# Designing an antibody against a Roadblock/LAMTOR2 domain

The surface this antibody covers is an exposed loop and its neighboring strands, flanked by helices, on a Roadblock/LAMTOR2 domain-containing protein from Methanosarcinales. All structures and binding changes here are computed predictions, not measurements.

Target: MANIQDSLSEILKELKNTGDIEASVISSNQGLVMVSDVPENVPEARLGAYTATIMGSAKTVMEEIQKNPPNMLIIRSPDAITIIMEAGKLAILSSLFRDEMNIGLVIVEMEKACRKISKILE

Starting antibody Fv: VH: EVQLVESGGGLVQPGGSLRLSCAASGYTYKRVYDHWVRQAPGKGLEWIGGINPKDGFTIFSPKFKGRFTISADTSKNTAYLQMNSLRAEDTAVYYCARVDPVLFKEYWGQGTLVTVSS VL: DIQMTQSPSSLSASVGDRVTITCRASSSVFRYNVHWYQQKPGKAPKLLIYSVDYLQSGVPSRFSGSRSGTDFTLTISSLQPEDFATYYCQQAFGPYTFGQGTKVEIK

A model of the two together, with the target as the first chain:
Amino acid sequence: MANIQDSLSEILKELKNTGDIEASVISSNQGLVMVSDVPENVPEARLGAYTATIMGSAKTVMEEIQKNPPNMLIIRSPDAITIIMEAGKLAILSSLFRDEMNIGLVIVEMEKACRKISKILE
Amino acid sequence: EVQLVESGGGLVQPGGSLRLSCAASGYTYKRVYDHWVRQAPGKGLEWIGGINPKDGFTIFSPKFKGRFTISADTSKNTAYLQMNSLRAEDTAVYYCARVDPVLFKEYWGQGTLVTVSS
Amino acid sequence: DIQMTQSPSSLSASVGDRVTITCRASSSVFRYNVHWYQQKPGKAPKLLIYSVDYLQSGVPSRFSGSRSGTDFTLTISSLQPEDFATYYCQQAFGPYTFGQGTKVEIK
Repeated sequence: MANIQDSLSEILKELKNTGDIEASVISSNQGLVMVSDVPENVPEARLGAYTATIMGSAKTVMEEIQKNPPNMLIIRSPDAITIIMEAGKLAILSSLFRDEMNIGLVIVEMEKACRKISKILE
Repeated sequence: EVQLVESGGGLVQPGGSLRLSCAASGYTYKRVYDHWVRQAPGKGLEWIGGINPKDGFTIFSPKFKGRFTISADTSKNTAYLQMNSLRAEDTAVYYCARVDPVLFKEYWGQGTLVTVSS
Repeated sequence: DIQMTQSPSSLSASVGDRVTITCRASSSVFRYNVHWYQQKPGKAPKLLIYSVDYLQSGVPSRFSGSRSGTDFTLTISSLQPEDFATYYCQQAFGPYTFGQGTKVEIK
């Protein structure tokens, strides 16, 4: 209770030690940042807000074609991969890494992290 | 105990400017989001915008973007609403609210009245 | 912008009544970003329910929230004297918007 932020931060530290993850953010479904582990020059609040917007838009797309809402998005660019994953009903976990060979590992570790986050918040 | 106190309201002429302050106490200024909400007499609630004081990122209702700006001074644990080019329809009680996204808690001030009239 | 159309605008009810207030979102998709507020005359709004159906600390269990599609509902299972107030829904996705409010009055 008094250490919720510390508990969430520890999850991000553990996650960073796997899969060569460079940055991670835990935010609310509104995009309000709870904790982050990002390089100093990264605008975390903007990333939190944009992550929530992207997830909301993806939910709209899937609902328009009468499918279940997504619980994970993968954003791939030539030099980076970002995975955005719902952590229960109250939070979103976003992680940035580079190596495509690590996608499977990062997904598994993020799913474990999301379960821990959900247990702390819910 | 967390307390928010708005100040800076009052009577102002159309076309004038006013800066509202929202001073917070009883809370460490870490990961919070400060919002401004107004309520015209006898009317409903209207969200103006919000700020993350840590990095200054703001989100505004499109209605107010350009005329109003939001800022924060973390050393004073205070958020500000700068209102320019005021009109009669800006007459309202202005509330500040602080959101703790980790605890899912909101704290509200008592509001400060702004009256725009000749 | 997502508009929230709240109904009814007012209602009269007796202590012990079940009260239901509905907000309809203008977009067909958003899930966990609707909040409900209670406001008494001369006071700031008070958060009752966040993220559709989570009760804020200290809020009595007679309050509940639900969603069906783009319709969001606040229910008071057994109205009490302290529940006479105006209620607002709020969507908190993108630029936030409030519903128009529902005034709950004693019959």

H: and L: mark the antibody's heavy and light chains, each numbered sequentially; unprefixed residues belong to the target. Each candidate is built on and compared with the template, the best design so far.

## The light-chain loops and the Glu44 edge

Problem: L:Tyr32 rests against Asn29 and Lys89, and L:Phe93 against Ala52 and Thr53, while L:Phe30 and L:Val52 make no lasting contact. Does L:F30N + L:Y32R + L:V52L + L:F93L improve binding?

Solution: Yes, predicted binding goes up, and this becomes the template. L:Arg32 hydrogen-bonds to the Lys89 backbone, and L:Leu93 keeps Ala52. The new bond may help, but the four swaps share the credit.

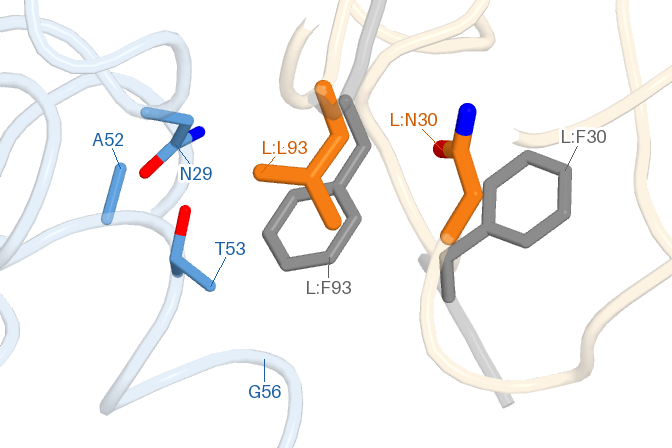
L:F93L and L:F30N near Asn29, Ala52 and Thr53, with old side chains gray, new ones orange and target residues blue. These views use one predicted model apiece and draw its polar contacts as dashes; a bond that most other predictions lack is treated as absent in the text.

Problem: H:Asp55 hydrogen-bonds to the Ala45 backbone. Is binding better after H:D55E, or not?

Solution: Better, the prediction says, so the swap stays. H:Glu55 keeps the bond and also nestles against Pro43 and Ala45. Its extra reach probably outweighs the loss of H:Lys54's salt bridge to Glu44.

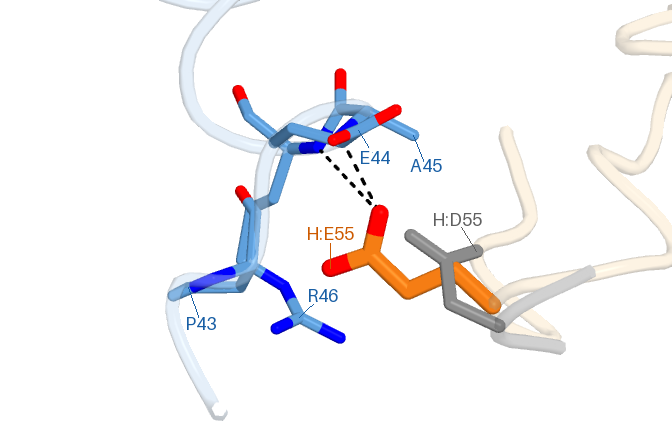
H:D55E beside Pro43, Glu44 and Ala45.

Problem: L:Arg32 bonds to the Lys89 backbone despite their like charges, and L:Asn33 bonds to Asn29 and Gln30. Would L:R32D + L:N33K be a gain or a loss?

Solution: A large predicted loss. L:Asp32 only grazes Lys59, and L:Lys33 merely leans on Asn29. The vanished hydrogen bonds probably matter more than relief from charge repulsion.

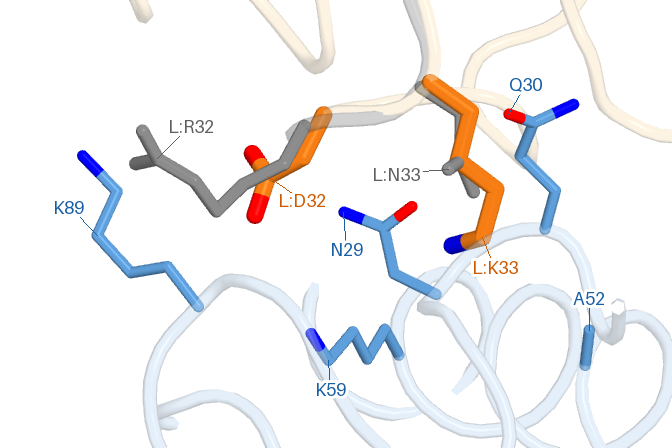
L:N33K and L:R32D near Asn29, Gln30, Lys59 and Lys89.

Problem: H:Asn52 touches Ala45, and L:Val29 now has no stable contact. How would you describe the impact of H:N52Y + L:V29I?

Solution: Positive, by prediction, and both enter the template. H:Tyr52 lies against Glu44 and Ala45 and hydrogen-bonds to Glu44, whose salt bridge with H:Lys54 returns. L:Ile29 reaches Gly56 and Ser57. Either larger side chain may fill unused space.

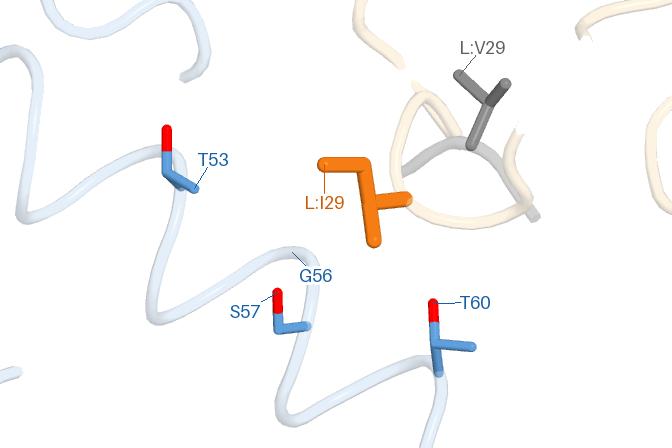
L:V29I facing Gly56 and Ser57.

## Around Leu32 and Met34

Problem: H:Val99 just brushes Leu32. Does H:V99I improve binding?

Solution: No, predicted binding stays about the same, as does the template. Isoleucine also just brushes Leu32, so its extra carbon apparently adds little.

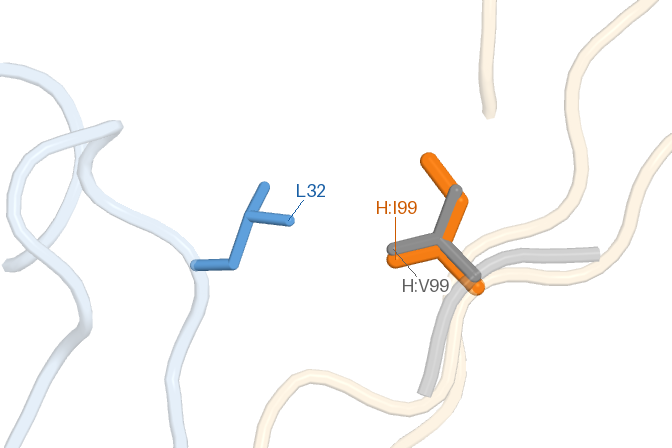
H:V99I next to Leu32.

Problem: H:Tyr33 sits on Leu32 and hydrogen-bonds to the Val33 backbone, while H:Leu103 skims Ile4. Is binding better after H:Y33F + H:L103F, or not?

Solution: Not better; it is predicted to be far worse. H:Phe103 settles on Ile4, and H:Phe33 keeps Leu32 but has no hydroxyl for Val33. That missing bond is a plausible cause, though the swaps come together.

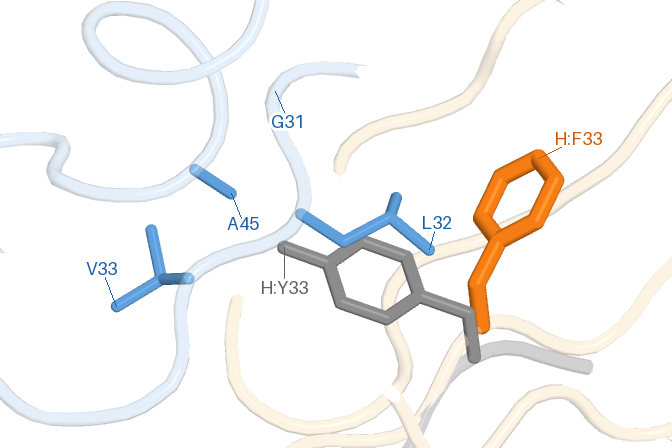
H:Y33F beside Leu32 and Val33.

Problem: H:Phe104 covers Met34 and Leu90, and L:Ile29 meets Gly56 and Ser57. L:Ala92 and L:Tyr96 only graze Gln30 and Leu32, respectively. Would H:F104L + L:I29L + L:A92G + L:Y96D be a gain or a loss?

Solution: A loss, as modelled. H:Leu104 holds Leu90 but misses Met34, L:Leu29 loosens, and the other two touch little or nothing. Thinner hydrophobic packing could be responsible, but no swap is isolated.

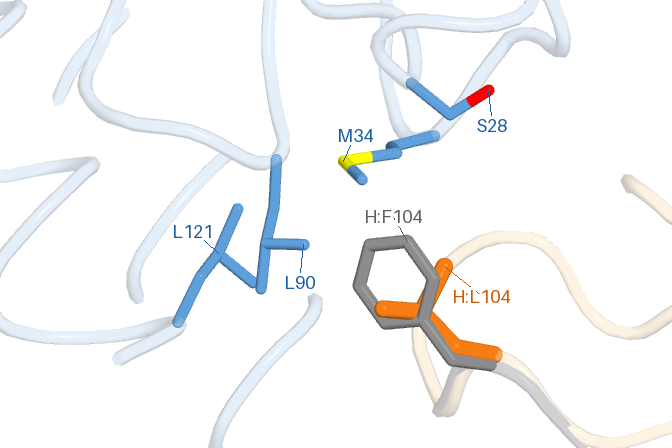
H:F104L near Met34 and Leu90.

## The Leu90 flank and the third heavy loop

Problem: L:Ser51 lightly touches Asn29, Gln30, Lys89 and Leu90, while L:Tyr54 lies on the last two. How would you describe the impact of L:S51W + L:Y54F?

Solution: Negative, the prediction suggests. L:Trp51 presses on Gln30 and Leu90, and L:Phe54 keeps both partners. However, L:Arg32 loses its bond to Lys89 and L:Asn33 its bond to Gln30, perhaps through crowding by tryptophan.

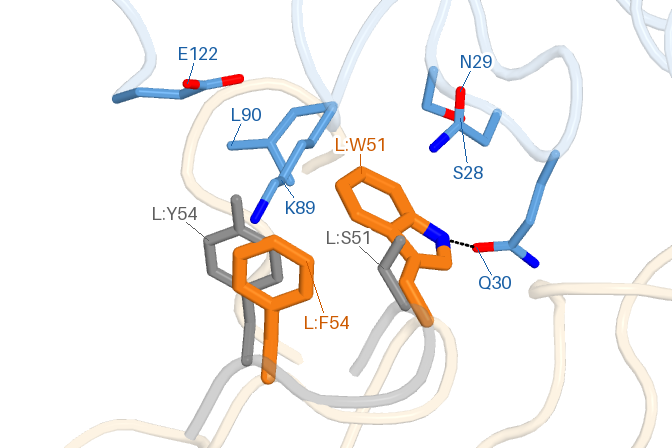
L:S51W and L:Y54F around Gln30, Lys89 and Leu90.

Problem: H:Pro101 rests on Leu32, while L:Arg31 lies against Lys59 and forms a salt bridge with Glu63. Does H:P101L + L:R31K improve binding?

Solution: No, it is predicted to bind worse. H:Leu101 spreads over Leu32, Val33 and Met34, while L:Lys31 loses touch with the target. Either the lost proline rigidity or the lost arginine contacts could be responsible.

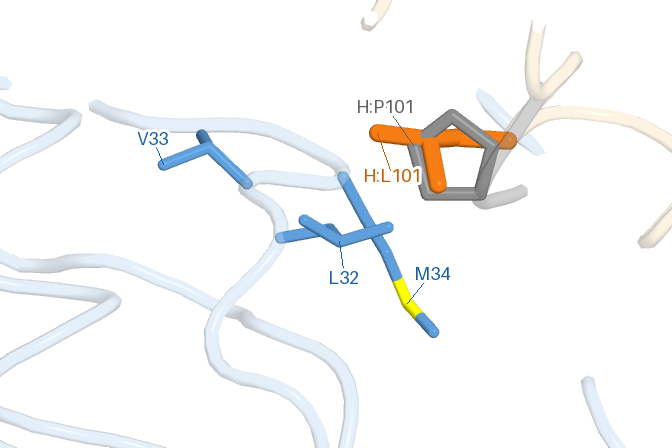
H:P101L against Leu32, Val33 and Met34.

Problem: H:Lys30 has no regular target partner, and H:Pro101 has Leu32. Is binding better after H:K30I + H:P101L, or not?

Solution: Not better; predicted binding falls sharply. H:Ile30 stays out of contact, and H:Leu101 reaches Ser28, Leu32 and Met34. Several light-chain hydrogen bonds rearrange, so leucine may be shifting the whole fit.

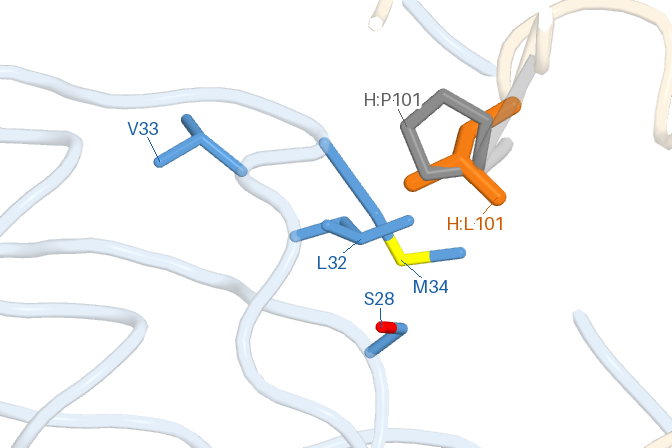
H:P101L among Ser28, Leu32 and Met34.

Problem: L:Tyr54 lies on Lys89 and Leu90. Would L:Y54F alone be a gain or a loss?

Solution: Neither one, by prediction, and the template keeps tyrosine. Phenylalanine retains both contacts and adds Glu122. The hydroxyl seems dispensable, which points to L:S51W as the trouble in the earlier pair.

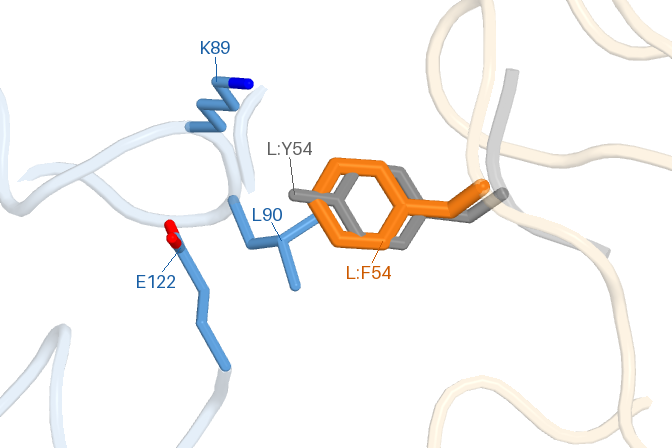
L:Y54F beside Lys89, Leu90 and Glu122.

Problem: H:Pro101 sets its compact ring on Leu32. How would you describe the impact of H:P101W?

Solution: Strongly negative in the prediction. Tryptophan meets Met34 but gives up Leu32. This lone swap suggests that the site needs proline's small size, its backbone constraint, or both.

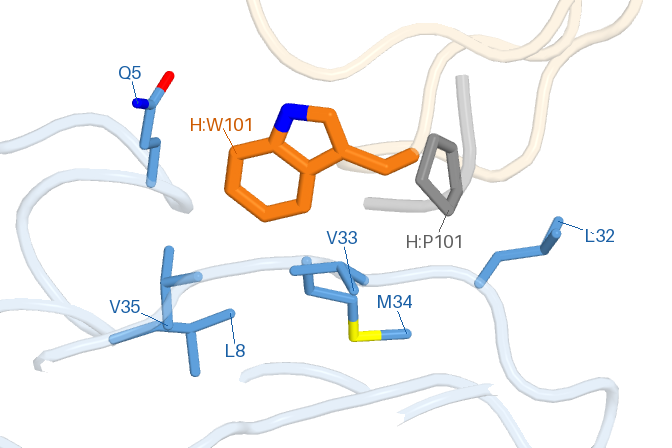
H:P101W near Leu32 and Met34.

Problem: The template still has H:Pro101 on Leu32 and L:Arg31 at Lys59 and Glu63. Does H:P101Y + L:R31K improve binding?

Solution: No, predicted binding is far worse. H:Tyr101 contacts Ser28, Leu32 and Met34, and L:Lys31 again finds no partner. Every candidate lacking this proline falls behind, even with wider contact, so loop shape probably matters more than coverage.

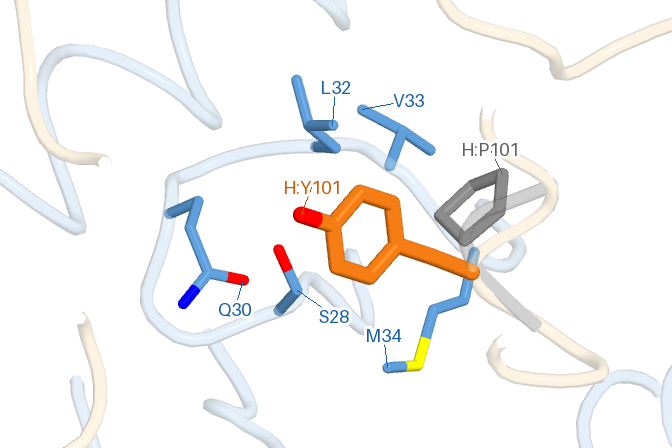
H:P101Y by Ser28, Leu32 and Met34.

## The heavy-chain tyrosines and the interface rim

Problem: H:Tyr33 touches Leu32 and bonds to the Val33 backbone. Is binding better after H:Y33L, or not?

Solution: Not better; it is modelled as worse. Leucine keeps Leu32 but cannot bond to Val33, and H:Tyr52 lets go of Glu44. As with phenylalanine, hydrophobic contact alone seems insufficient.

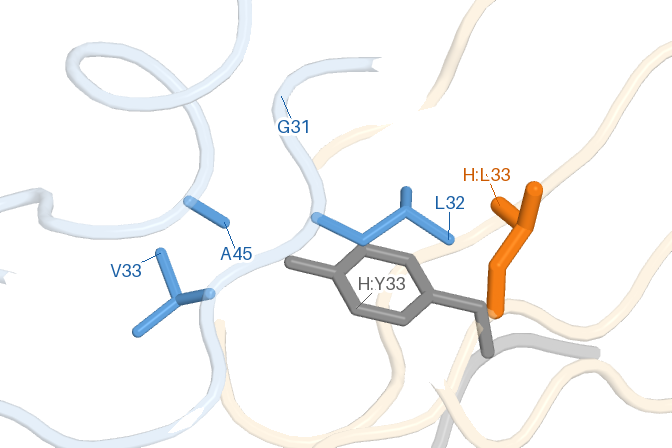
H:Y33L next to Leu32 and Val33.

Problem: H:Tyr52 lies against Glu44 and Ala45 and bonds to Glu44. Would H:Y52H be a gain or a loss?

Solution: A predicted loss. Histidine touches only Ala45, as asparagine does in the starting design, and H:Lys54's salt bridge disappears. Tyrosine's length and hydroxyl probably secure Glu44.

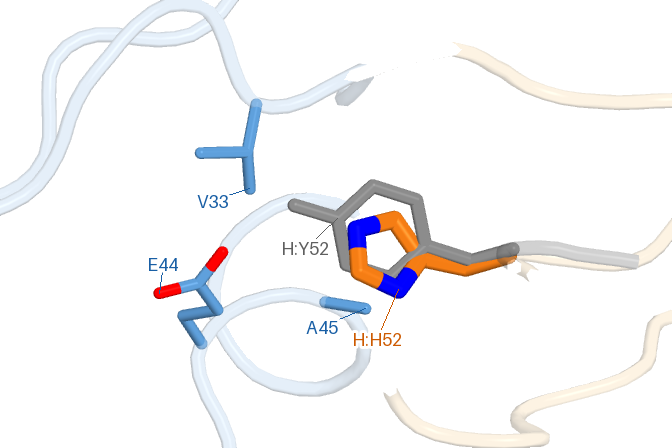
H:Y52H near Glu44 and Ala45.

Problem: L:Arg31 pairs with Glu63 but sits against the like-charged Lys59, and L:Tyr96 grazes Leu32. How would you describe the impact of L:R31P + L:Y96R?

Solution: Positive, as computed, and this becomes the template. L:Pro31 makes no lasting contact and L:Arg96 only grazes Leu32, so their contacts do not explain the gain. L:Asn30 now reaches Lys59, hinting that proline reshapes the loop.

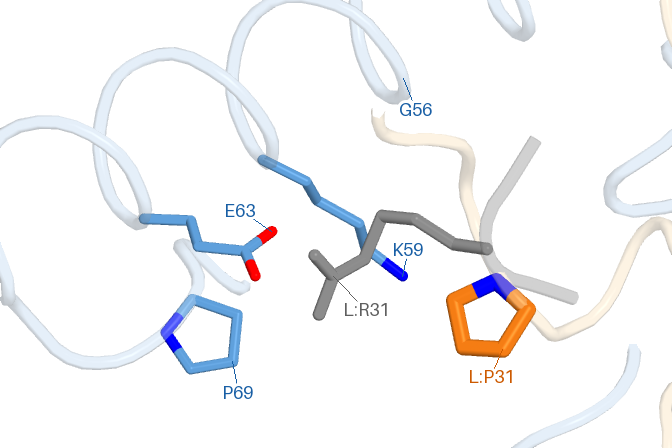
L:R31P near Lys59 and Glu63.

Problem: H:Phe57 covers Ala45, Arg46 and Ala49, and H:Val102 meets Ile4, Gln5 and Met34. L:Arg32 touches Asn29, Gln30 and Lys89, while L:Ser51 skims Lys89 and Leu90. Does H:F57Y + H:V102S + L:R32S + L:S51Q improve binding?

Solution: No, predicted binding stays about the same, and the template stands. H:Tyr57 drops Ala49, H:Ser102 keeps only Gln5, and L:Ser32 loses Lys89. L:Gln51 hydrogen-bonds to Asn29 and the Leu90 backbone, possibly offsetting those losses.

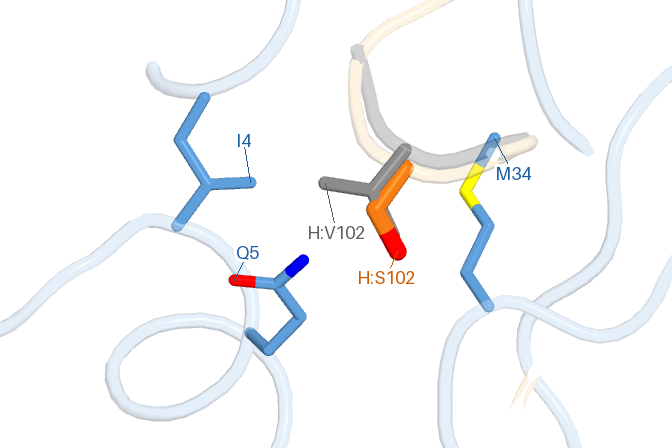
H:V102S facing Ile4, Gln5 and Met34.

## The whole interface

The best design carries H:N52Y + H:D55E + L:V29I + L:F30N + L:R31P + L:Y32R + L:V52L + L:F93L + L:Y96R. It is predicted to bind far better than the start, with a confidently modelled interface.

Final design: VH: EVQLVESGGGLVQPGGSLRLSCAASGYTYKRVYDHWVRQAPGKGLEWIGGIYPKEGFTIFSPKFKGRFTISADTSKNTAYLQMNSLRAEDTAVYYCARVDPVLFKEYWGQGTLVTVSS VL: DIQMTQSPSSLSASVGDRVTITCRASSSINPRNVHWYQQKPGKAPKLLIYSLDYLQSGVPSRFSGSRSGTDFTLTISSLQPEDFATYYCQQALGPRTFGQGTKVEIK

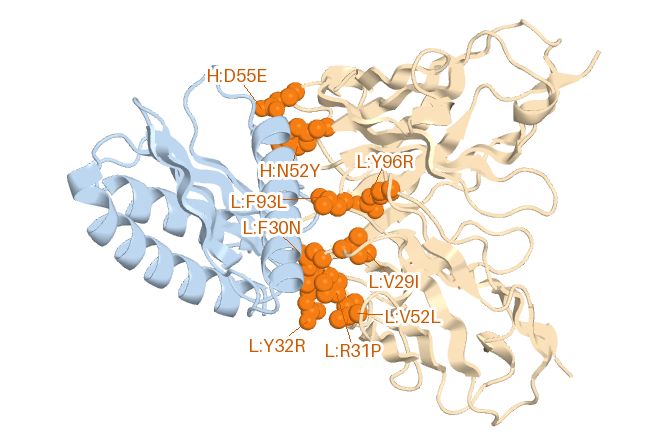
The final complex, with the target pale blue, the binder pale orange and side chains that differ from the start as orange spheres.

At the center, the predictions favor compact H:Pro101 on Leu32 and H:Tyr33 with its hydroxyl on the Val33 backbone. Aromatic H:Phe104 spans Met34 and Leu90, though its role is never isolated.

At the Glu44 edge, they favor long polar side chains: H:Tyr52 bonding to Glu44 and H:Glu55 reaching the nearby backbone, with H:Arg31 and H:Lys54 supplying salt bridges. On the light-chain side, the favored designs keep L:Asn33 hydrogen-bonded to Asn29 and Gln30, and a ring at L:54, with or without a hydroxyl, over Lys89 and Leu90.

The predictions argue against enlarging H:Pro101, replacing H:Tyr33 with a purely hydrophobic residue, shortening H:Tyr52 and, probably, putting tryptophan at L:51. Extra contact appears to help only when loop shape and the key hydrogen bonds survive.